The target is a carboxymuconolactone decarboxylase family protein from bacteria.

Target sequence: MYQSEFCDVSYNEELNIAFVKWKQFCRGDAYRNPLRYALEIMAHSAGCNYCADTRQGFENEDADTEWVFNTFLPQAAKTTCRKIFFIIDADNALKDELEGQAAEMGKLFEVHYCFGLEEVKQILGH

Starting minibinder sequence: GLSPFAELFGGDGFFLDRFREALAEAHGISPDEVEFTEEDSAIFDALQDAGLDYLEDPSLEQIFLDAMELAAAGASEEEIAEALREALQ

This is the structural model for those sequences.
Amino acid sequence: MYQSEFCDVSYNEELNIAFVKWKQFCRGDAYRNPLRYALEIMAHSAGCNYCADTRQGFENEDADTEWVFNTFLPQAAKTTCRKIFFIIDADNALKDELEGQAAEMGKLFEVHYCFGLEEVKQILGH
Amino acid sequence: GLSPFAELFGGDGFFLDRFREALAEAHGISPDEVEFTEEDSAIFDALQDAGLDYLEDPSLEQIFLDAMELAAAGASEEEIAEALREALQ
């Protein structure tokens, strides 16, 4: 689907999710373009949800965080996406950052923190 | 089944890739060499946002393709918005 040194984006047909796997720090369009691809996947497939694998993730620059809340999330809400999954490590410091953002995301989406795709699969009823 | 959005943007491709290709052609470079300016990014996000509002009306596809060509030719976000508004009347 889409691959760079920073991120892989794919459609998981079995789970009907747009799957974004972060590999290393990036900013600007290197960060935003994967999410633009994920939006098209969610718009393309009825019932498609969103999953980000953040186990190799990073803290975002403020401008990218603002873009997520001002552009990405409102656009995702126009698709049939209803659930957002974050794959995290149990001791990952990013968990606290993601949980700090969860209240705003929770206004639009059902947000889940998972330790792998098996847990995502269980929540989706697979 | 495919969403109406897929038909609006031409089926098999990504709208982002079509936008990159249009910029590449306008600048005489390969798509791999395209770097979005801040204006390019804002224009793409506005076009994608508008396309999402019209997912259920495939008759509007040509209007969005025309807007993409204006963006590739260097039109401002305001010029593109005016073109969309005029075409939707």

All structures here are predicted, and the binding outcomes are computed from them, not measured.

What happens when the binder takes the substitutions L16V, S41T, L52N and D53Q? Leu16 lies against the target's Asn33, Arg36 and Tyr37, Ser41 hydrogen-bonds to its Asp29, and Leu52 and Asp53 both meet its Lys78.

Result: The variant ranks far lower, and the starting design stays. No reliable binding pose emerges, so the cause cannot be traced to any one substitution.

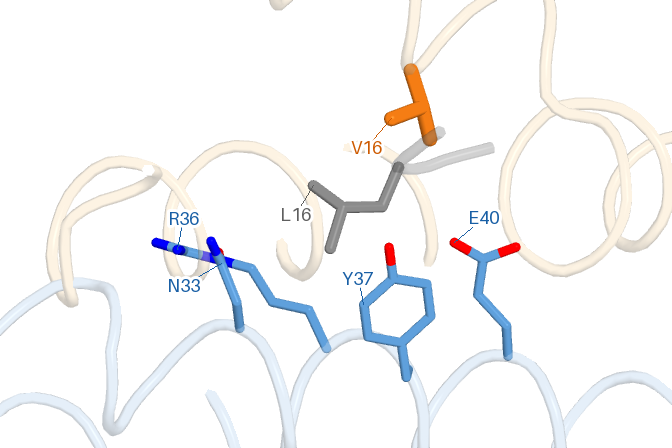
L16V overlaid on the earlier pose near target Asn33, Arg36, Tyr37 and Glu40, with the old side chain gray, the new one orange and target residues blue. These views use one predicted model apiece and draw its polar contacts as dashes; the text goes by what most predictions agree on, which may be fewer bonds.

How do L2F and F14P fare? Binder Leu2 grazes the target's His44, while Phe14, in helix 2, rests on its Tyr37, Glu40 and Ile41.

Result: The calculation strongly disfavors the pair, which is dropped. The binder's placement is uncertain. Proline lacks a backbone NH and may disturb the stretch of main chain that bonds to target Glu40, though L2F could also contribute.

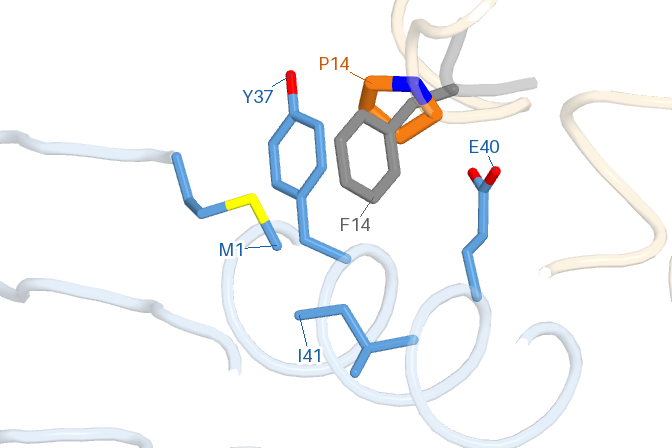
F14P overlaid on the earlier pose, beside target Tyr37, Glu40 and Ile41.

What do F44Y and Q48F do in helix 3? Binder Phe44 leans on target Arg36, and Gln48 only brushes target Arg36, Leu39, Glu40 and Gln75.

Result: They are predicted to strengthen binding and become part of the best design so far. Tyr44 keeps the Arg36 contact and adds a hydrogen bond to target Glu40, while Phe48 settles against target Leu39 and Glu40. Burying that patch under a ring plausibly helps, but the two effects are not separated.

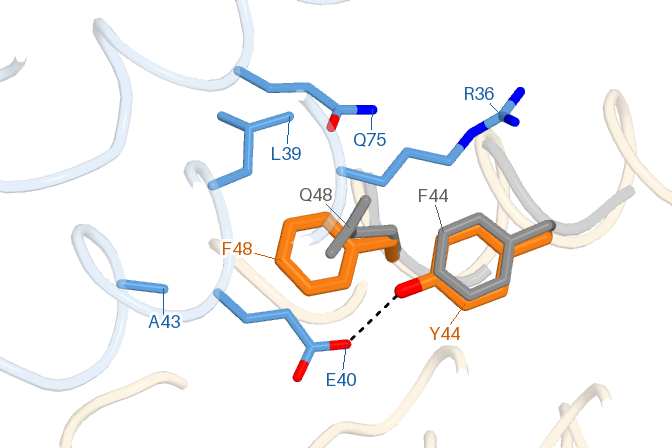
Q48F and F44Y with target Arg36, Leu39 and Glu40.

What follows from adding F5L and G51Y? Binder Phe5, in helix 1, now lies on target Ile41 and His44, and Gly51, in helix 3, has no stable contact.

Result: This step ranks higher, and both substitutions are carried forward. Leu5 touches target Tyr11, and Tyr51 both rests against and hydrogen-bonds to target His44. The gain may come from placing a polar ring where there was no side chain, from the new leucine contact, or from both.

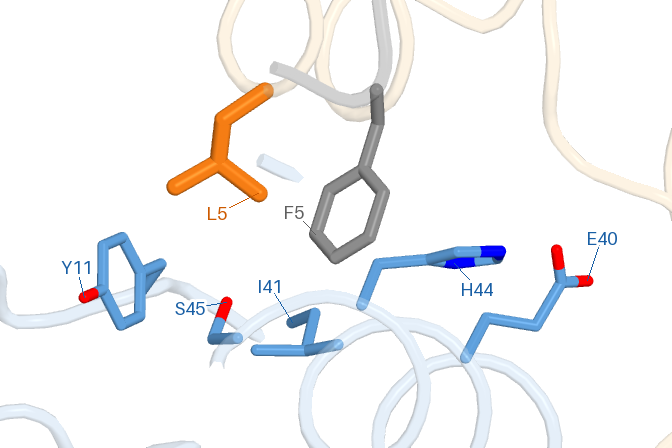
F5L with target Tyr11, Ile41 and His44.

What about Y44F with D49F? Binder Tyr44 contacts target Arg36 and Glu40, while Asp49 touches target Gln75 and forms a salt bridge with its Lys78.

Result: The pair is computed to be highly unfavorable and is discarded. Phe49 reaches target Thr71 and Gln75 but cannot pair with the lysine's charge, and Phe44 cannot hydrogen-bond to target Glu40. The added packing seems a poor exchange for these polar links.

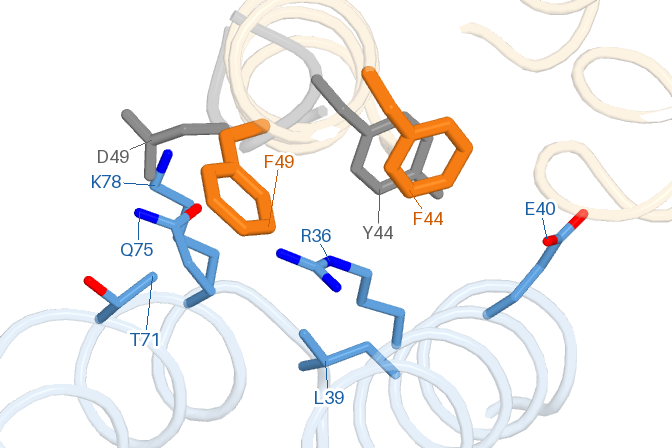
D49F and Y44F with target Arg36, Glu40, Thr71, Gln75 and Lys78.

How does the binder respond to F14L, L16F, F36M and D53V? Phe14 and Leu16 share target Tyr37 and Glu40, loop residue Phe36 lies on target Asp29, and Asp53 pairs with target Lys78.

Result: It ranks lower, so none is kept. Leu14 preserves its contacts, but Phe16 loses target Arg36 and Tyr37, Met36 makes only glancing contact, and Val53 gives up the salt bridge. Several small losses may be adding up.

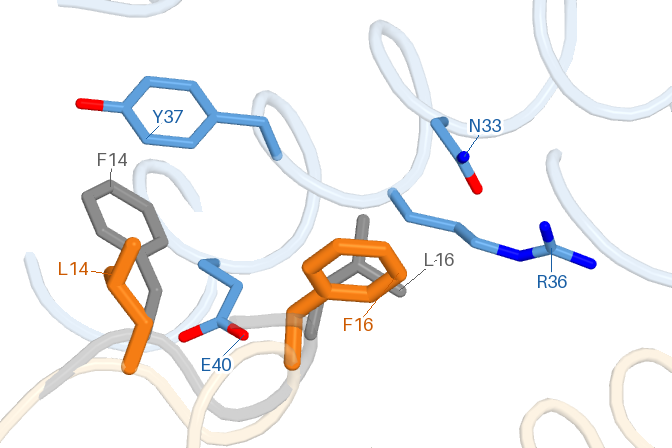
L16F and F14L with target Asn33, Arg36, Tyr37 and Glu40.

What is the effect of R20Y, D45E, F48L and L55N? Binder Arg20 hydrogen-bonds to target Tyr37, and Asp45 bonds to target Arg36, Trp67 and Gln75. Phe48 covers target Leu39 and Glu40, and Leu55 meets target Ala43.

Result: Binding is predicted to weaken greatly, and the set is dropped. Glu45 retains the polar links and Tyr20 bonds to target Asn33, but Leu48 reaches only Leu39 and Asn55 has no steady partner. Thinner packing along helix 3 is a possible cause.

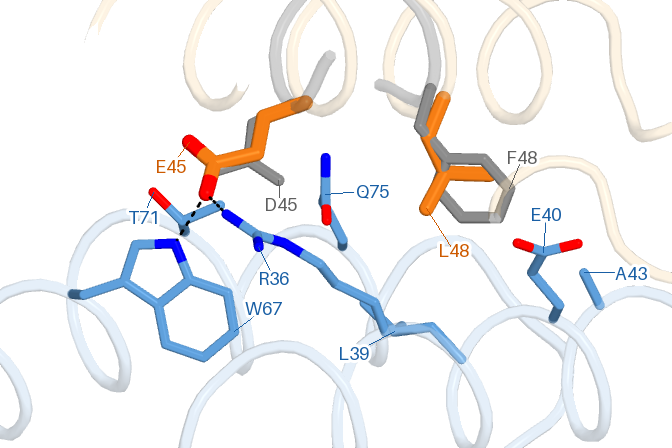
D45E and F48L with target Arg36, Leu39, Glu40 and Trp67.

Where do F14H, S41G, D53P and L55R lead? Binder Phe14 contacts target Tyr37 and Glu40, while Ser41, Asp53 and Leu55 meet target Asp29, Lys78 and Ala43, respectively.

Result: The ranking is about the same, and the best design so far stands. His14, Gly41 and Pro53 contribute little contact, whereas Arg55 hydrogen-bonds to the target backbone at Ala43 and Lys78. Those bonds may offset the losses, or the lost contacts may matter little.

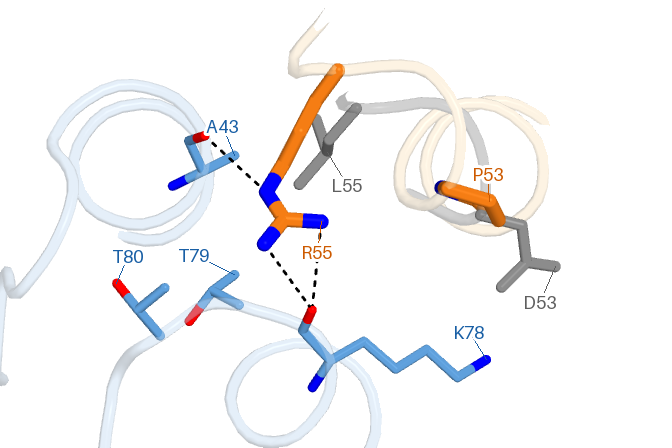
L55R and D53P with target Ala43, Lys78 and Thr79.

What comes of G11E, D12P, F14A and S30D? The binder's loop residues Gly11, Asp12 and Ser30 have no lasting target contact, and Phe14 sits against target Tyr37 and Glu40.

Result: The calculation favors this step, and all four substitutions are kept. The pose shifts, bringing Pro12 onto target Tyr37 and Ile41, and the backbones of binder Gly13 and Ala14 now hydrogen-bond to target Glu40. Glu11 hardly touches the target, and Asp30 has no steady contact. The smaller alanine may let the start of helix 2, with its free NH groups, close around the carboxylate while proline takes over the packing.

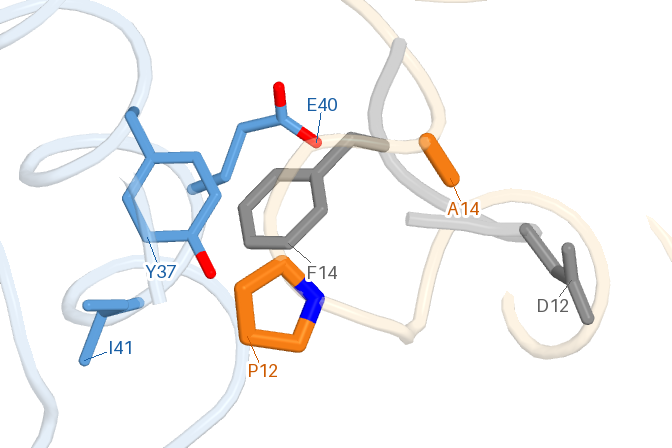
F14A and D12P with target Tyr37, Glu40 and Ile41.

How do G10S, R20S, F36N and F48H affect this design? Binder Gly10 and Arg20 skim target His44 and Asn33, respectively. Phe36 rests on target Asp29, and Phe48 on target Leu39 and Glu40.

Result: The variant ranks much lower and is set aside. Without a dependable pose, contacts cannot explain why, although making both phenylalanine sites more polar could cost packing.

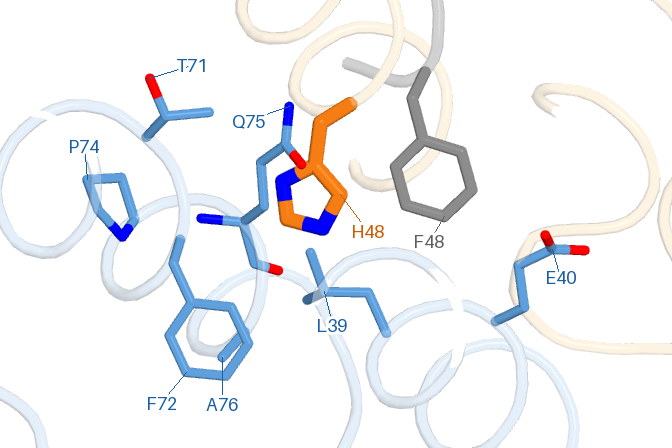
F48H overlaid on the earlier pose, near target Leu39, Glu40 and Gln75.

What if the binder carries G13K, S41E, D49Y and D53F? The Gly13 backbone bonds to target Glu40, Ser41 now bonds to target Arg36, and both aspartates pair with target Lys78.

Result: This combination is strongly disfavored by the calculation and is not kept. Tyr49 and Phe53 lie against target Gln75 and Lys78, but both salt bridges vanish, as does the backbone bond at position 13. Glu41 pairs with target Arg32 yet sits near the like charge of target Asp29. Poorer charge matching probably contributes.

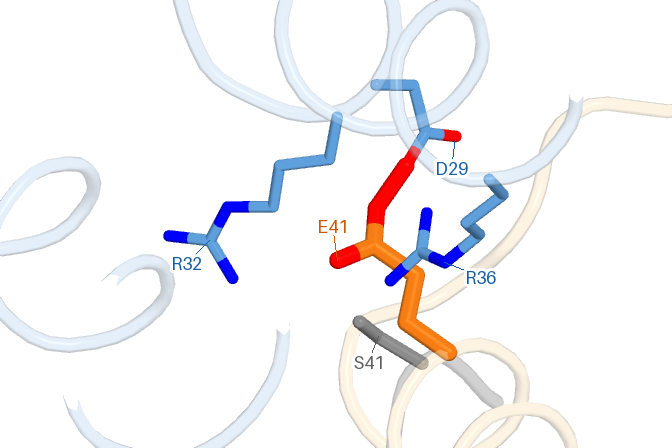
S41E with target Asp29, Arg32 and Arg36.

What do E11Q, F15Y, F48H and L52R bring? Binder Glu11 grazes target Glu40, which Phe15 holds through packing and a backbone bond. Phe48 covers target Leu39 and Glu40, and Leu52 lies along target Gln75 and Lys78.

Result: They are predicted to weaken binding sharply and are dropped. The modelled pose is too uncertain to interpret. F48H has now appeared in two such variants, which casts suspicion on it without isolating it.

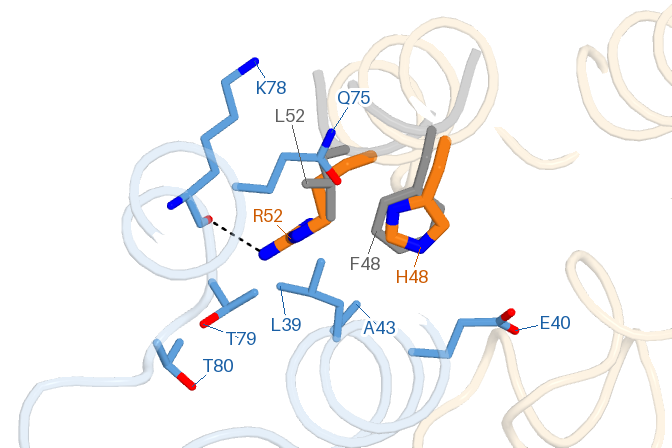
L52R and F48H with target Leu39, Glu40, Gln75 and Lys78.

How does F36M with Y44F compare? Binder Phe36 touches target Asp29, and Tyr44 leans on target Arg36, no longer bonding to Glu40 in this design.

Result: The calculation is essentially indifferent, so the best design so far is unchanged. Met36 makes only light contact, and Phe44 still meets target Arg36. Neither the ring at 36 nor the hydroxyl at 44 appears essential in this pose.

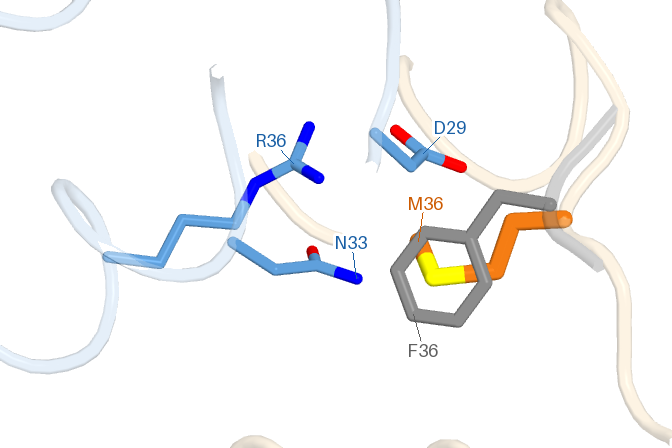
F36M with target Asp29, Asn33 and Arg36.

What happens with F15I, D49I, L52R and L55M? Binder Phe15 holds target Glu40, Asp49 pairs with target Lys78, Leu52 touches target Gln75 and Lys78, and Leu55 meets target Ala43.

Result: The step is computed to be unfavorable and is not carried forward. Ile15 keeps its contacts, Arg52 lies against target Ala43 and Lys78, and Met55 moves to target His44. Ile49 loses the salt bridge, and binder Asp45 loses its bonds to target Arg36 and Trp67. Removing an acid while adding a positive charge probably suits this basic patch poorly.

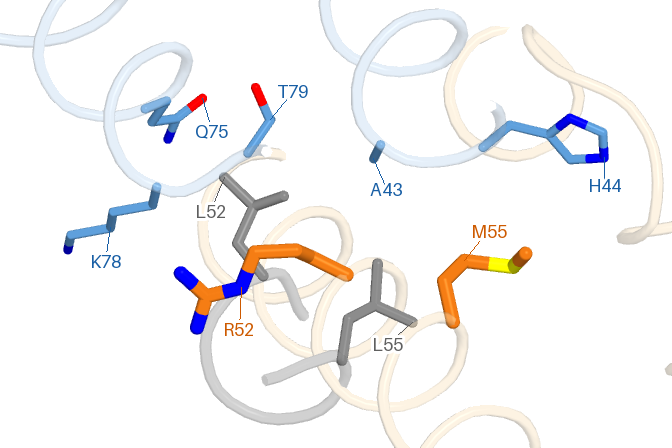
L52R and L55M with target Ala43, His44, Gln75 and Lys78.

What about E11Q with F48Y? Binder Glu11 only brushes target Glu40, while Phe48 sits on target Leu39 and Glu40.

Result: The variant ranks about level and is not adopted. Gln11 stays peripheral. Tyr48 keeps the Glu40 contact but loses Leu39, and binder Asp45 gains packing against target Trp67. Position 48 seems to accept either six-membered aromatic ring.

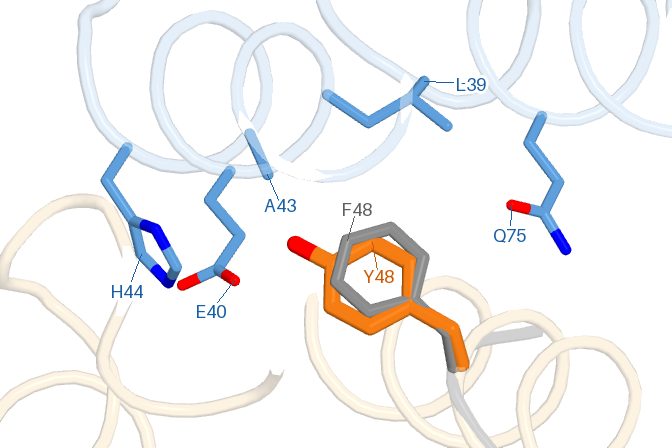
F48Y with target Leu39, Glu40 and Ala43.

How do G13W and Y51R fare? Binder Gly13 bonds through its backbone to target Glu40, and Tyr51 lies against and hydrogen-bonds to target His44.

Result: The pair ranks far lower and is discarded. Arg51 bonds to target His44 and forms a salt bridge with its Glu40, but Trp13 has no stable contact, and binder Pro12 leaves target Tyr37 and Ile41. A bulky residue may distort the loop, or the arginine may compete with that loop for Glu40.

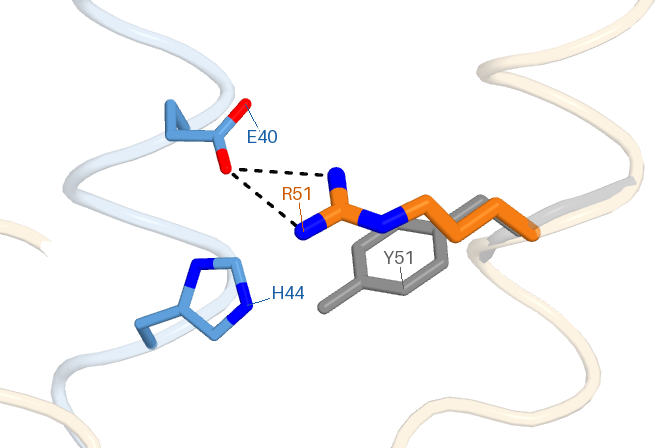
Y51R with target Glu40 and His44.

The best design overall carries F5L, G11E, D12P, F14A, S30D, F44Y, Q48F and G51Y. It ranks far higher than the start, and its interface is predicted with confidence.

Final sequence: GLSPLAELFGEPGAFLDRFREALAEAHGIDPDEVEFTEEDSAIYDALFDAYLDYLEDPSLEQIFLDAMELAAAGASEEEIAEALREALQ

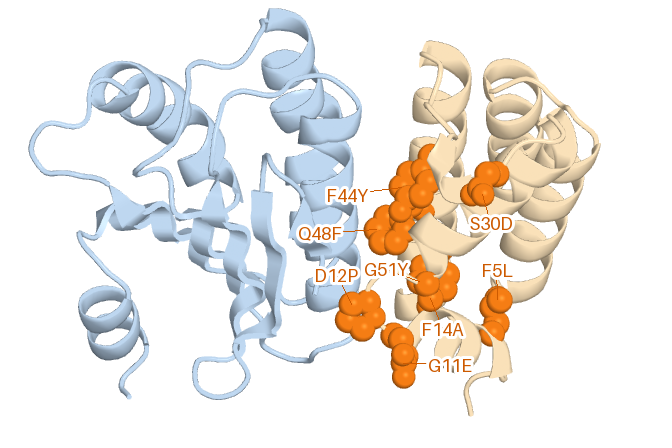
The whole final complex, with the target pale blue, the binder pale orange and side chains that differ from the start as orange spheres.

What does this target want from a binder? The predictions favor surrounding target Glu40 with backbone hydrogen bonds from binder positions 13 to 16. The favored arrangement has glycine at 13, a small alanine at 14 and proline at 12 against target Tyr37 and Ile41.

Along helix 3, they favor phenylalanine or tyrosine at 44 against target Arg36 and at 48 beside target Leu39 and Glu40, plus tyrosine at 51 for target His44. Acids at 45 and 49 complement target Arg36 and Lys78, with leucine at 52 packing nearby. Binder positions 36, 53 and 55 appear more tolerant.

The predictions disfavor variants with a bulky residue at 13, proline at 14, histidine or leucine at 48, no acid at 49, glutamate at 41, or arginine at 51 or 52. Each of these came with other substitutions, so the individual preferences remain inferences.